Q: The target is an IPExxxVDY family protein, or possibly one domain of it: MNKKVLKFEIDLDFVLLAITSSLKDYRLCYMVNRDLNFNFVKSEDLFLHPLHGEAPSYFSFYKYCWESSETEFYLISNKGSEGYLIPEMNKTDYLLMIKNYIDVNDLEDIVLRLNRIPEIVAAVKVDPKKIKSRENLLF

The starting design is a minibinder with this sequence: DDDDDEEEEEEEEEEEDELDQIIDFLLFLLKLLKQRIEELEKGGLNEGEMEILMAMENVIKEMLLILFQIMIEEEQ

This is the structural model for those sequences.
């Protein structure tokens, strides 16, 4: 049914930032909202159905949108109740996903401001096309 | 016999652990740099030291960008 869709590069047409921080999700959200002047709001957890019939894994999920450009921001925990959302990124505690258009200067500013938050050890842009578990980011 | 299998598996994983160890070390250095930068902001700035610390932070972040990309590609 969807095999050819994978060959058409199910387009990971988004920007992905890997965030290393020991903060709990609600504290990270507060710091990002305060320091970037964002308004992330908690949404229902993202979850994965288990491959083995075990309990699903739940991951914290926050949403924010720039209405003028329809740029969508998602703050997602990479470490959940039963494991990682993206296991090959096991040094990453959170993901910031940016969908739709974002100007390169705005993106650089976001990365700069994130890295100025003391409790964020690192925020680094990664290429989502190389991620093996990238299907977990198709929501 | 089971012990032999576990030991061989651990030795092979040790080479992959070298990348993990380098990444862990760089993340640790960033943590120390951010703590020092915060102390300077609270206790009175030394602009020369601050510029050096920020330059070091930028270099380490660029190294992490490269290493994270390598780690992601090795999982394929």

Where do the two meet?

A: The binder lays two helices across the target's strand from V121 to K125, reaching N115 and P118 on one side and M89, K91 and K130 on the other. The structures and binding outcomes are all computational predictions, and none has been measured.

Q: What does Q21K do in the binder's first helix?

A: Predicted affinity is about the same. Neither glutamine nor lysine keeps a steady contact with the target, which probably explains why the added charge goes unnoticed. The starting design remains the running best.

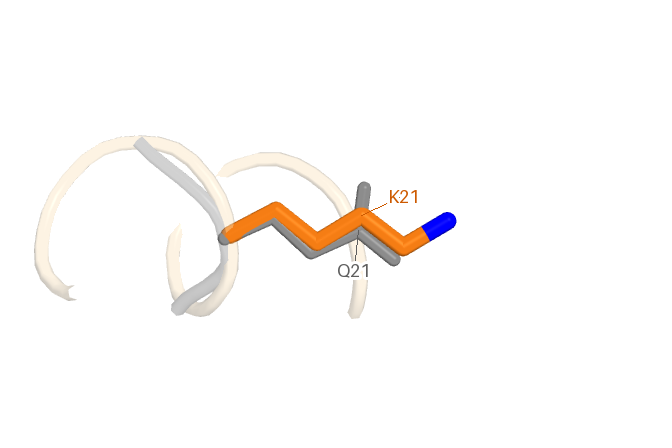
Q21K, with no target residue near enough to draw; close-ups show the old side chain in gray, the new in orange and target residues in blue. In every panel, a dashed line is a polar contact in that particular model; the description keeps to bonds found in a majority of the models.

Q: And K34L together with K61Y?

A: This variant is less likely to bind, by the model, and is set aside. The binder's K34 hydrogen-bonds to the target's backbone at N115 and I120, and its K61 hydrogen-bonds to N115. Leucine cannot donate such bonds, and tyrosine brings a bulky ring. Either could matter, but the variant has no reliable pose to inspect.

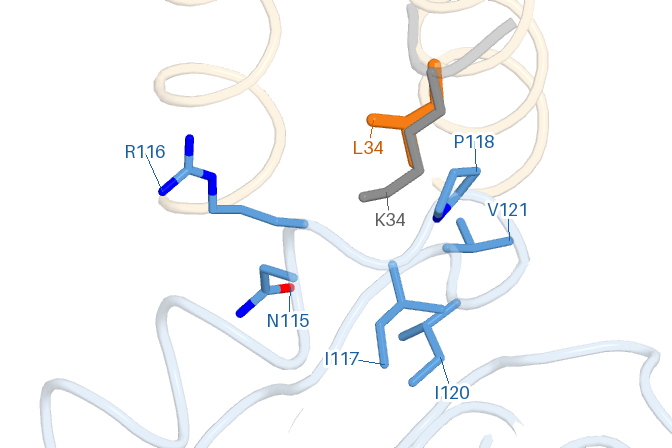
K34L beside target residues N115, P118, I120 and V121.

Q: What about D20R with L27D?

A: A weaker binder is expected, so neither swap stays. The binder's D20 lies against the target's K91, and L27 against the target's T20 and V121. The model cannot place the variant with confidence. Arginine might repel K91, or aspartate might be a poor substitute on a largely nonpolar patch.

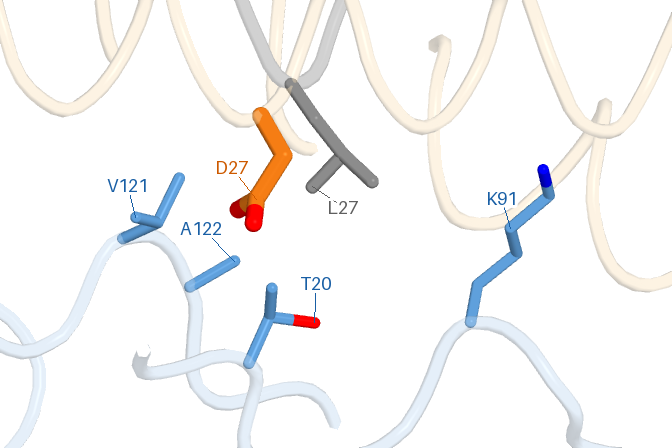
L27D, overlaid on the earlier design's pose, with target residues T20, K91, V121 and A122.

Q: How do E38G and I72F fare?

A: Predicted affinity is essentially unchanged, and the running best stands. Glycine gives up E38's contact with the target's P118, and the binder's L30 loses the target's V121. Meanwhile F72 keeps isoleucine's target partners, M89, K130 and I131, and adds E88 and V126. Gains and losses may cancel, or all may be minor.

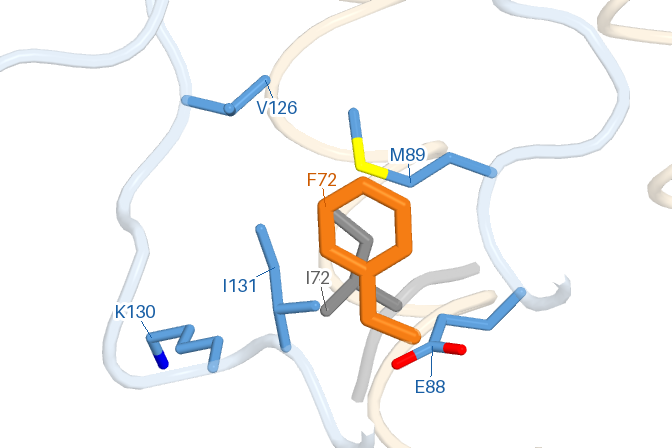
I72F among target residues E88, M89, V126, K130 and I131.

Q: What happens with D20S and E75H?

A: Predicted affinity is higher, and this becomes the running best. Where aspartate only rests against the target's K91, the serine hydroxyl hydrogen-bonds to it. In the binder's tail, H75 still touches the target's E88, though the backbone hydrogen bond to K132 disappears. The new bond could help, as could removing a negative charge beside E88; the pair does not separate them.

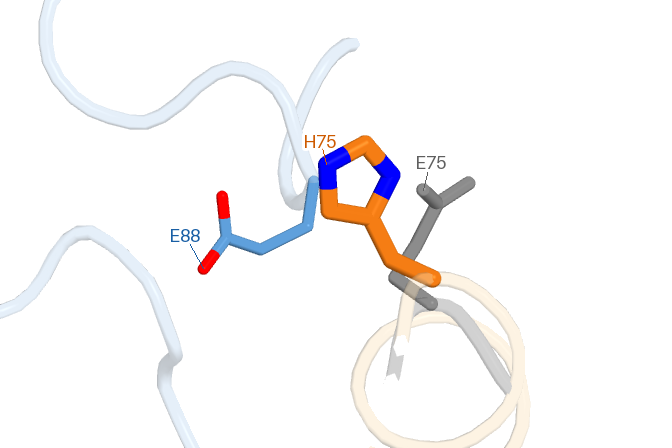
E75H next to the target's E88.

Q: And E62Q, in the second helix?

A: The variant is about as likely to bind, by the model, and is not carried forward. Neither side chain engages the target steadily, so neutralizing this charge seems to matter little.

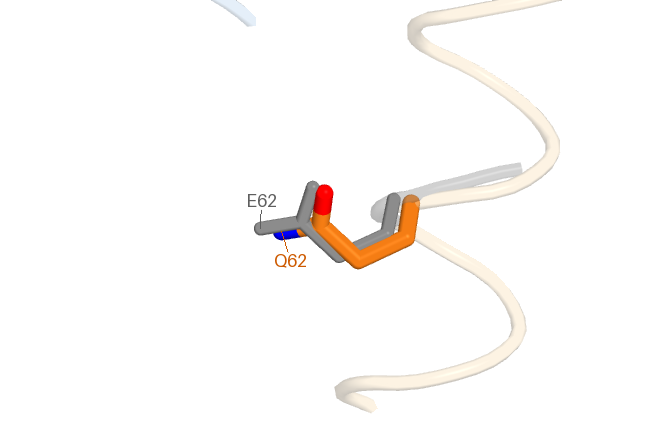
E62Q, with no target residue within drawing range.

Q: What comes of Q69L with E73I?

A: This is expected to be a weaker binder, and both swaps are dropped. The binder's Q69 hydrogen-bonds to the backbone of the target's D127, and E73 forms a salt bridge with the target's K130. Hydrocarbon side chains can make neither interaction, and neither newcomer finds a steady contact instead. Losing these polar links is the likely cost.

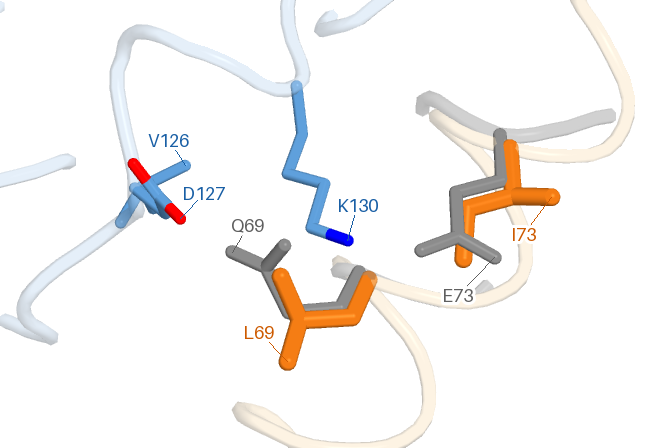
Q69L and E73I with target residues V126, D127 and K130.

Q: What does L65E do?

A: Predicted affinity is much higher, making this the running best. Leucine and glutamate both lie against the target's V124, so the contacts don't explain the gain. The target's K125 is nearby and might favor a negative charge, but that is an inference, with no salt bridge seen.

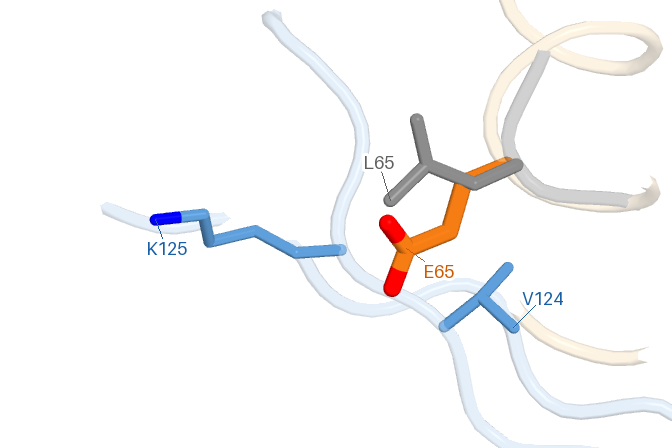
L65E beside target residues V124 and K125.

Q: How about K31W plus I72M?

A: The pair is less likely to bind, by the model, and is discarded. Tryptophan, like the lysine it replaces, only grazes the target's V121. M72 keeps the target's M89 and I131 but loses isoleucine's contacts with V126 and K130, and the binder's Q69 no longer packs against D127. Flexible methionine may fill this spot less well, though K31W could contribute.

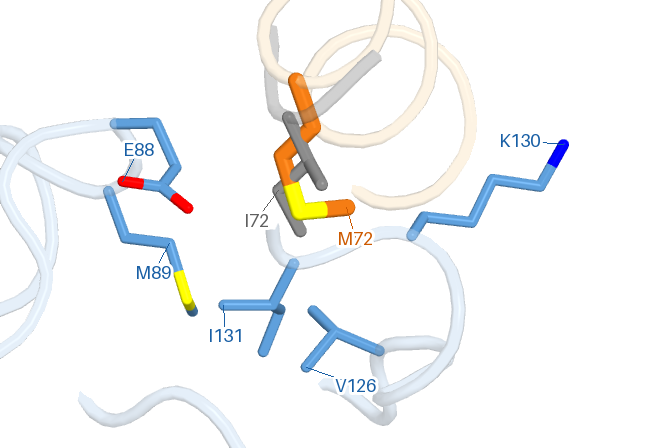
I72M among target residues E88, M89, V126, K130 and I131.

Q: And L64S with E65Y?

A: A much weaker binder is expected, so the running best holds. The binder's L64 only brushes the target's A122 and V124, while E65 rests on V124. No dependable pose emerges for the variant. Giving up the glutamate that helped on its own is a plausible cause, but serine could also destabilize the binder's helix.

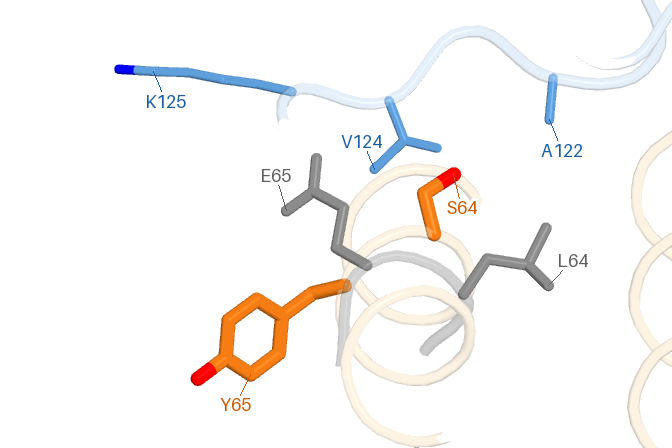
E65Y and L64S near target residues A122, V124 and K125.

Q: What about two phenylalanines, L30F and L64F?

A: Predicted affinity is lower, and the leucines stay. They scarcely reach the target, whereas F30 presses on its V121 and A122, and F64 on its V124. The binder's F68 also gains the target's M89, but I72 loses K130. The rings may shift how the helices sit; closer contact does not guarantee a better fit.

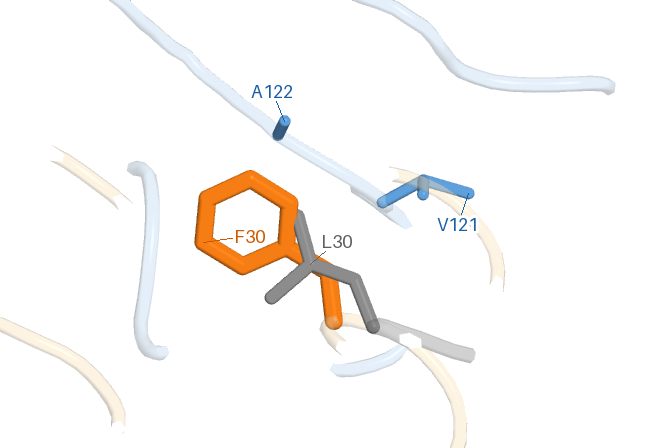
L30F against target residues V121 and A122.

Q: How does D24Y with Q69R turn out?

A: It is less likely to bind, by the model, and is not kept. Tyrosine trades D24's salt bridge with the target's K91 for simple packing, and the binder's F68 loses touch with that lysine. Arginine loses Q69's hydrogen bond to the backbone of the target's D127 and settles on nothing else. Either lost link could be responsible.

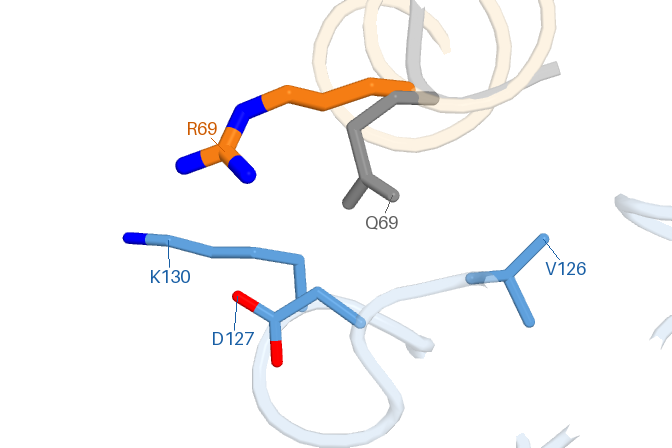
Q69R near target residues V126, D127 and K130.

Q: And K31N combined with F68E?

A: Predicted affinity falls, so both are left behind. Binder position 31 just skims the target's V121 either way. The ring of F68, however, nestles against the target's A18, K91, V124 and V126, while glutamate makes only glancing contacts. The binder's M71 also loses K91. Removing the ring from this mostly nonpolar surface looks like the main cause.

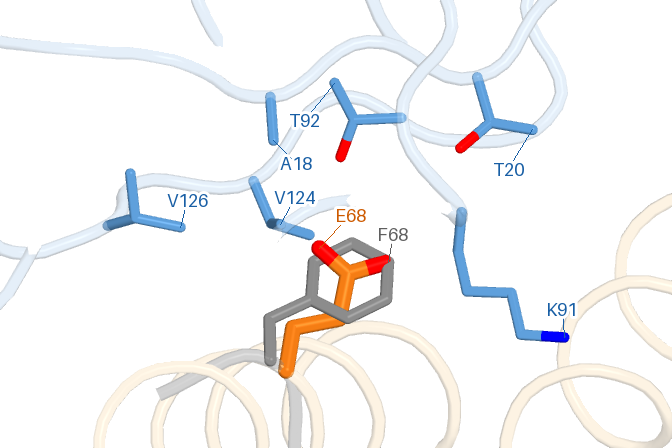
F68E with target residues A18, T20, K91, T92, V124 and V126.

Q: What if K31N is paired with L27M?

A: That is expected to be a weaker binder, and the running best is unchanged. M27 keeps leucine's contacts with the target's T20 and V121 and adds A122, while N31 remains marginal. The contacts offer no explanation, and K31N is never tested alone.

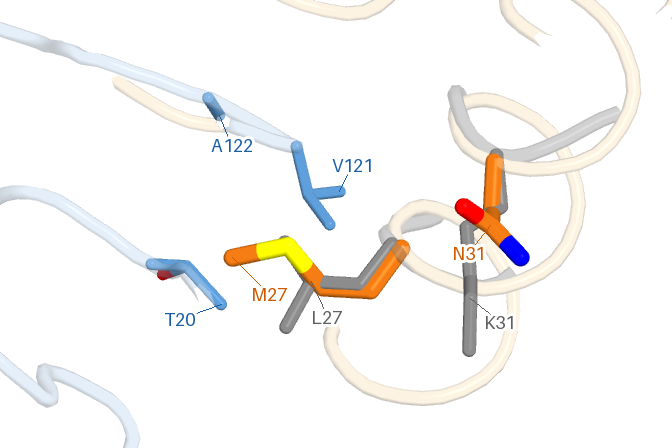
L27M and K31N beside target residues T20, V121 and A122.

Q: What do K34V and M71L give?

A: Predicted affinity is far lower, and neither is retained. Valine touches the target's P118 but cannot make lysine's hydrogen bonds to the N115 and I120 backbone. L71 only brushes the target's E88 and K91, which methionine packs against. Both variants lacking K34 do worse, suggesting its amine matters, although each carries another swap.

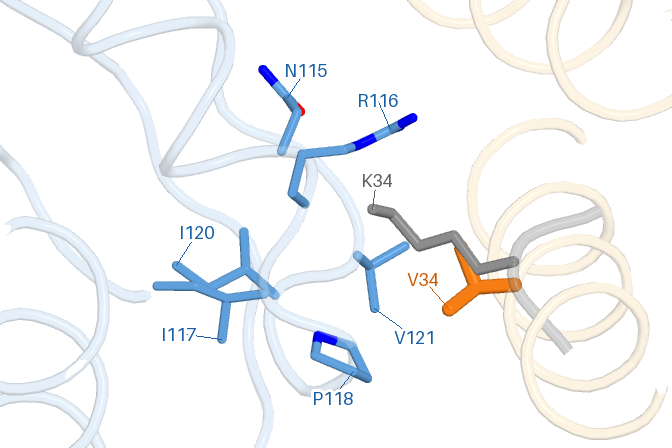
K34V near target residues N115, P118, I120 and V121.

Q: And K61D alone?

A: It is less likely to bind, by the model, so it is dropped. In the running best, K61 lies along the target's N115 and V124, which aspartate hardly reaches. The binder's K34 gains a hydrogen bond to the backbone of the target's V121, without rescuing the variant. A short, negatively charged side chain seems ill suited here.

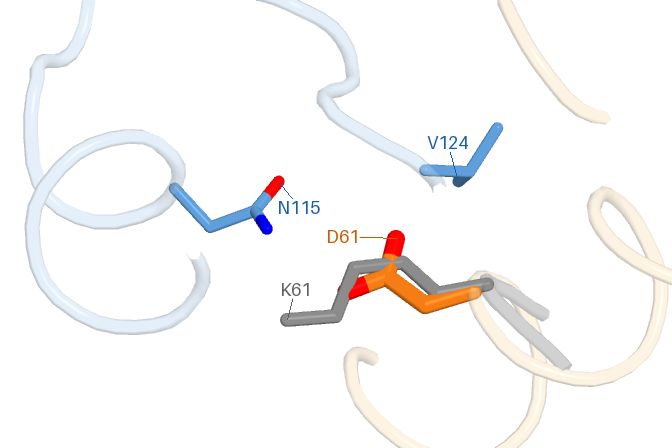
K61D with target residues N115 and V124.

Q: What does F68R do?

A: A far weaker binder is expected, and phenylalanine stays. Its packing on the target's A18, K91, V124 and V126 gives way to a complex with no trustworthy pose. As with glutamate, a charged group probably substitutes poorly for the ring, and arginine may also repel K91.

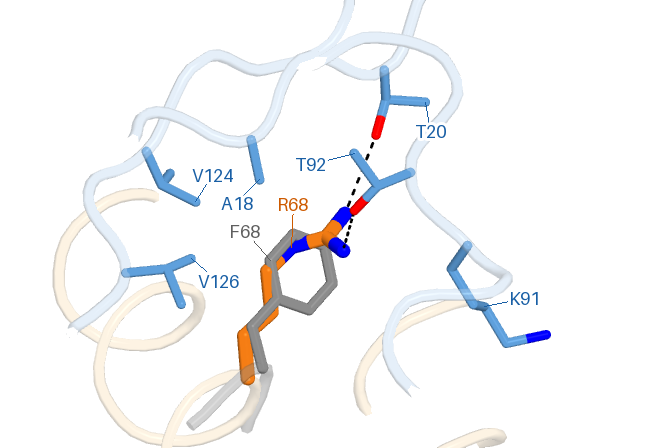
F68R with target residues A18, T20, K91, T92, V124 and V126.

Q: How about K61V with Q69N?

A: The variant is more likely to bind, by the model, and becomes the running best. V61 keeps contact with the target's N115 but lets go of V124. Asparagine, shorter than glutamine, keeps the hydrogen bond to the target's D127 backbone, adds one to the K125 backbone and packs on V126, which the binder's F68 no longer touches. The added bond is a plausible reason, but neither swap is isolated.

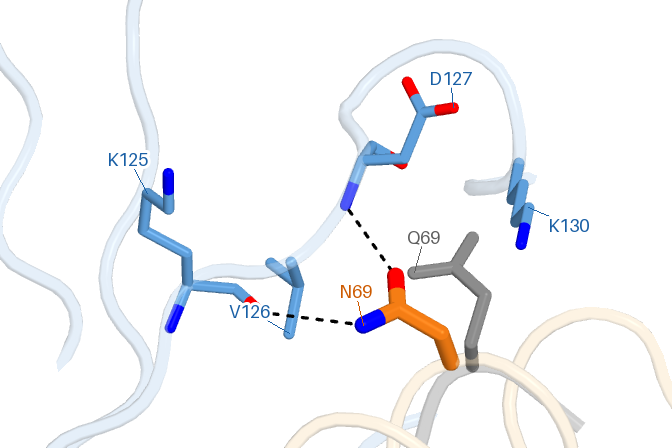
Q69N beside target residues K125, V126, D127 and K130.

Q: Which design is best overall?

A: That one, carrying D20S, K61V, L65E, Q69N and E75H. Its modelled interface is confident, and it is expected to be a much stronger binder than the start. Its sequence is: DDDDDEEEEEEEEEEEDELSQIIDFLLFLLKLLKQRIEELEKGGLNEGEMEILMAMENVIVEMLEILFNIMIEEHQ

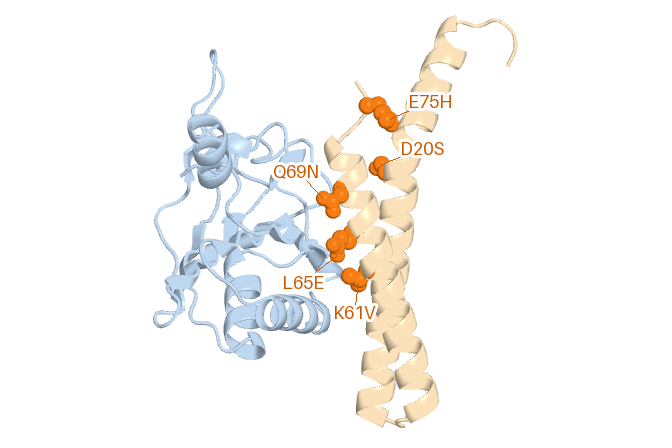
The final complex, with the target in pale blue, the binder in pale orange and side chains that differ from the start as orange spheres.

Q: What does this target want from a binder?

A: The predictions favor a nonpolar center ringed by well-placed polar groups. The center uses the binder's F68 against the target's A18, K91 and V124, L27 against T20 and V121, and I72 against M89, V126, K130 and I131, where phenylalanine also seems tolerated.

Around it, they favor hydrogen-bonding side chains that reach the target's backbone: K34 for N115 and I120, and N69 for K125 and D127. The target's lysines get polar partners, with the binder's S20 and D24 at K91 and E73 at K130. Glutamate at binder position 65, beside the target's V124 and K125, gives the clearest single-swap gain in predicted affinity.

The predictions disfavor charge at binder position 68 and aspartate at 61. With less certainty, since those swaps come in pairs, they also argue against replacing the polar links with hydrophobic side chains, or adding rings at 30 and 64 merely for more contact.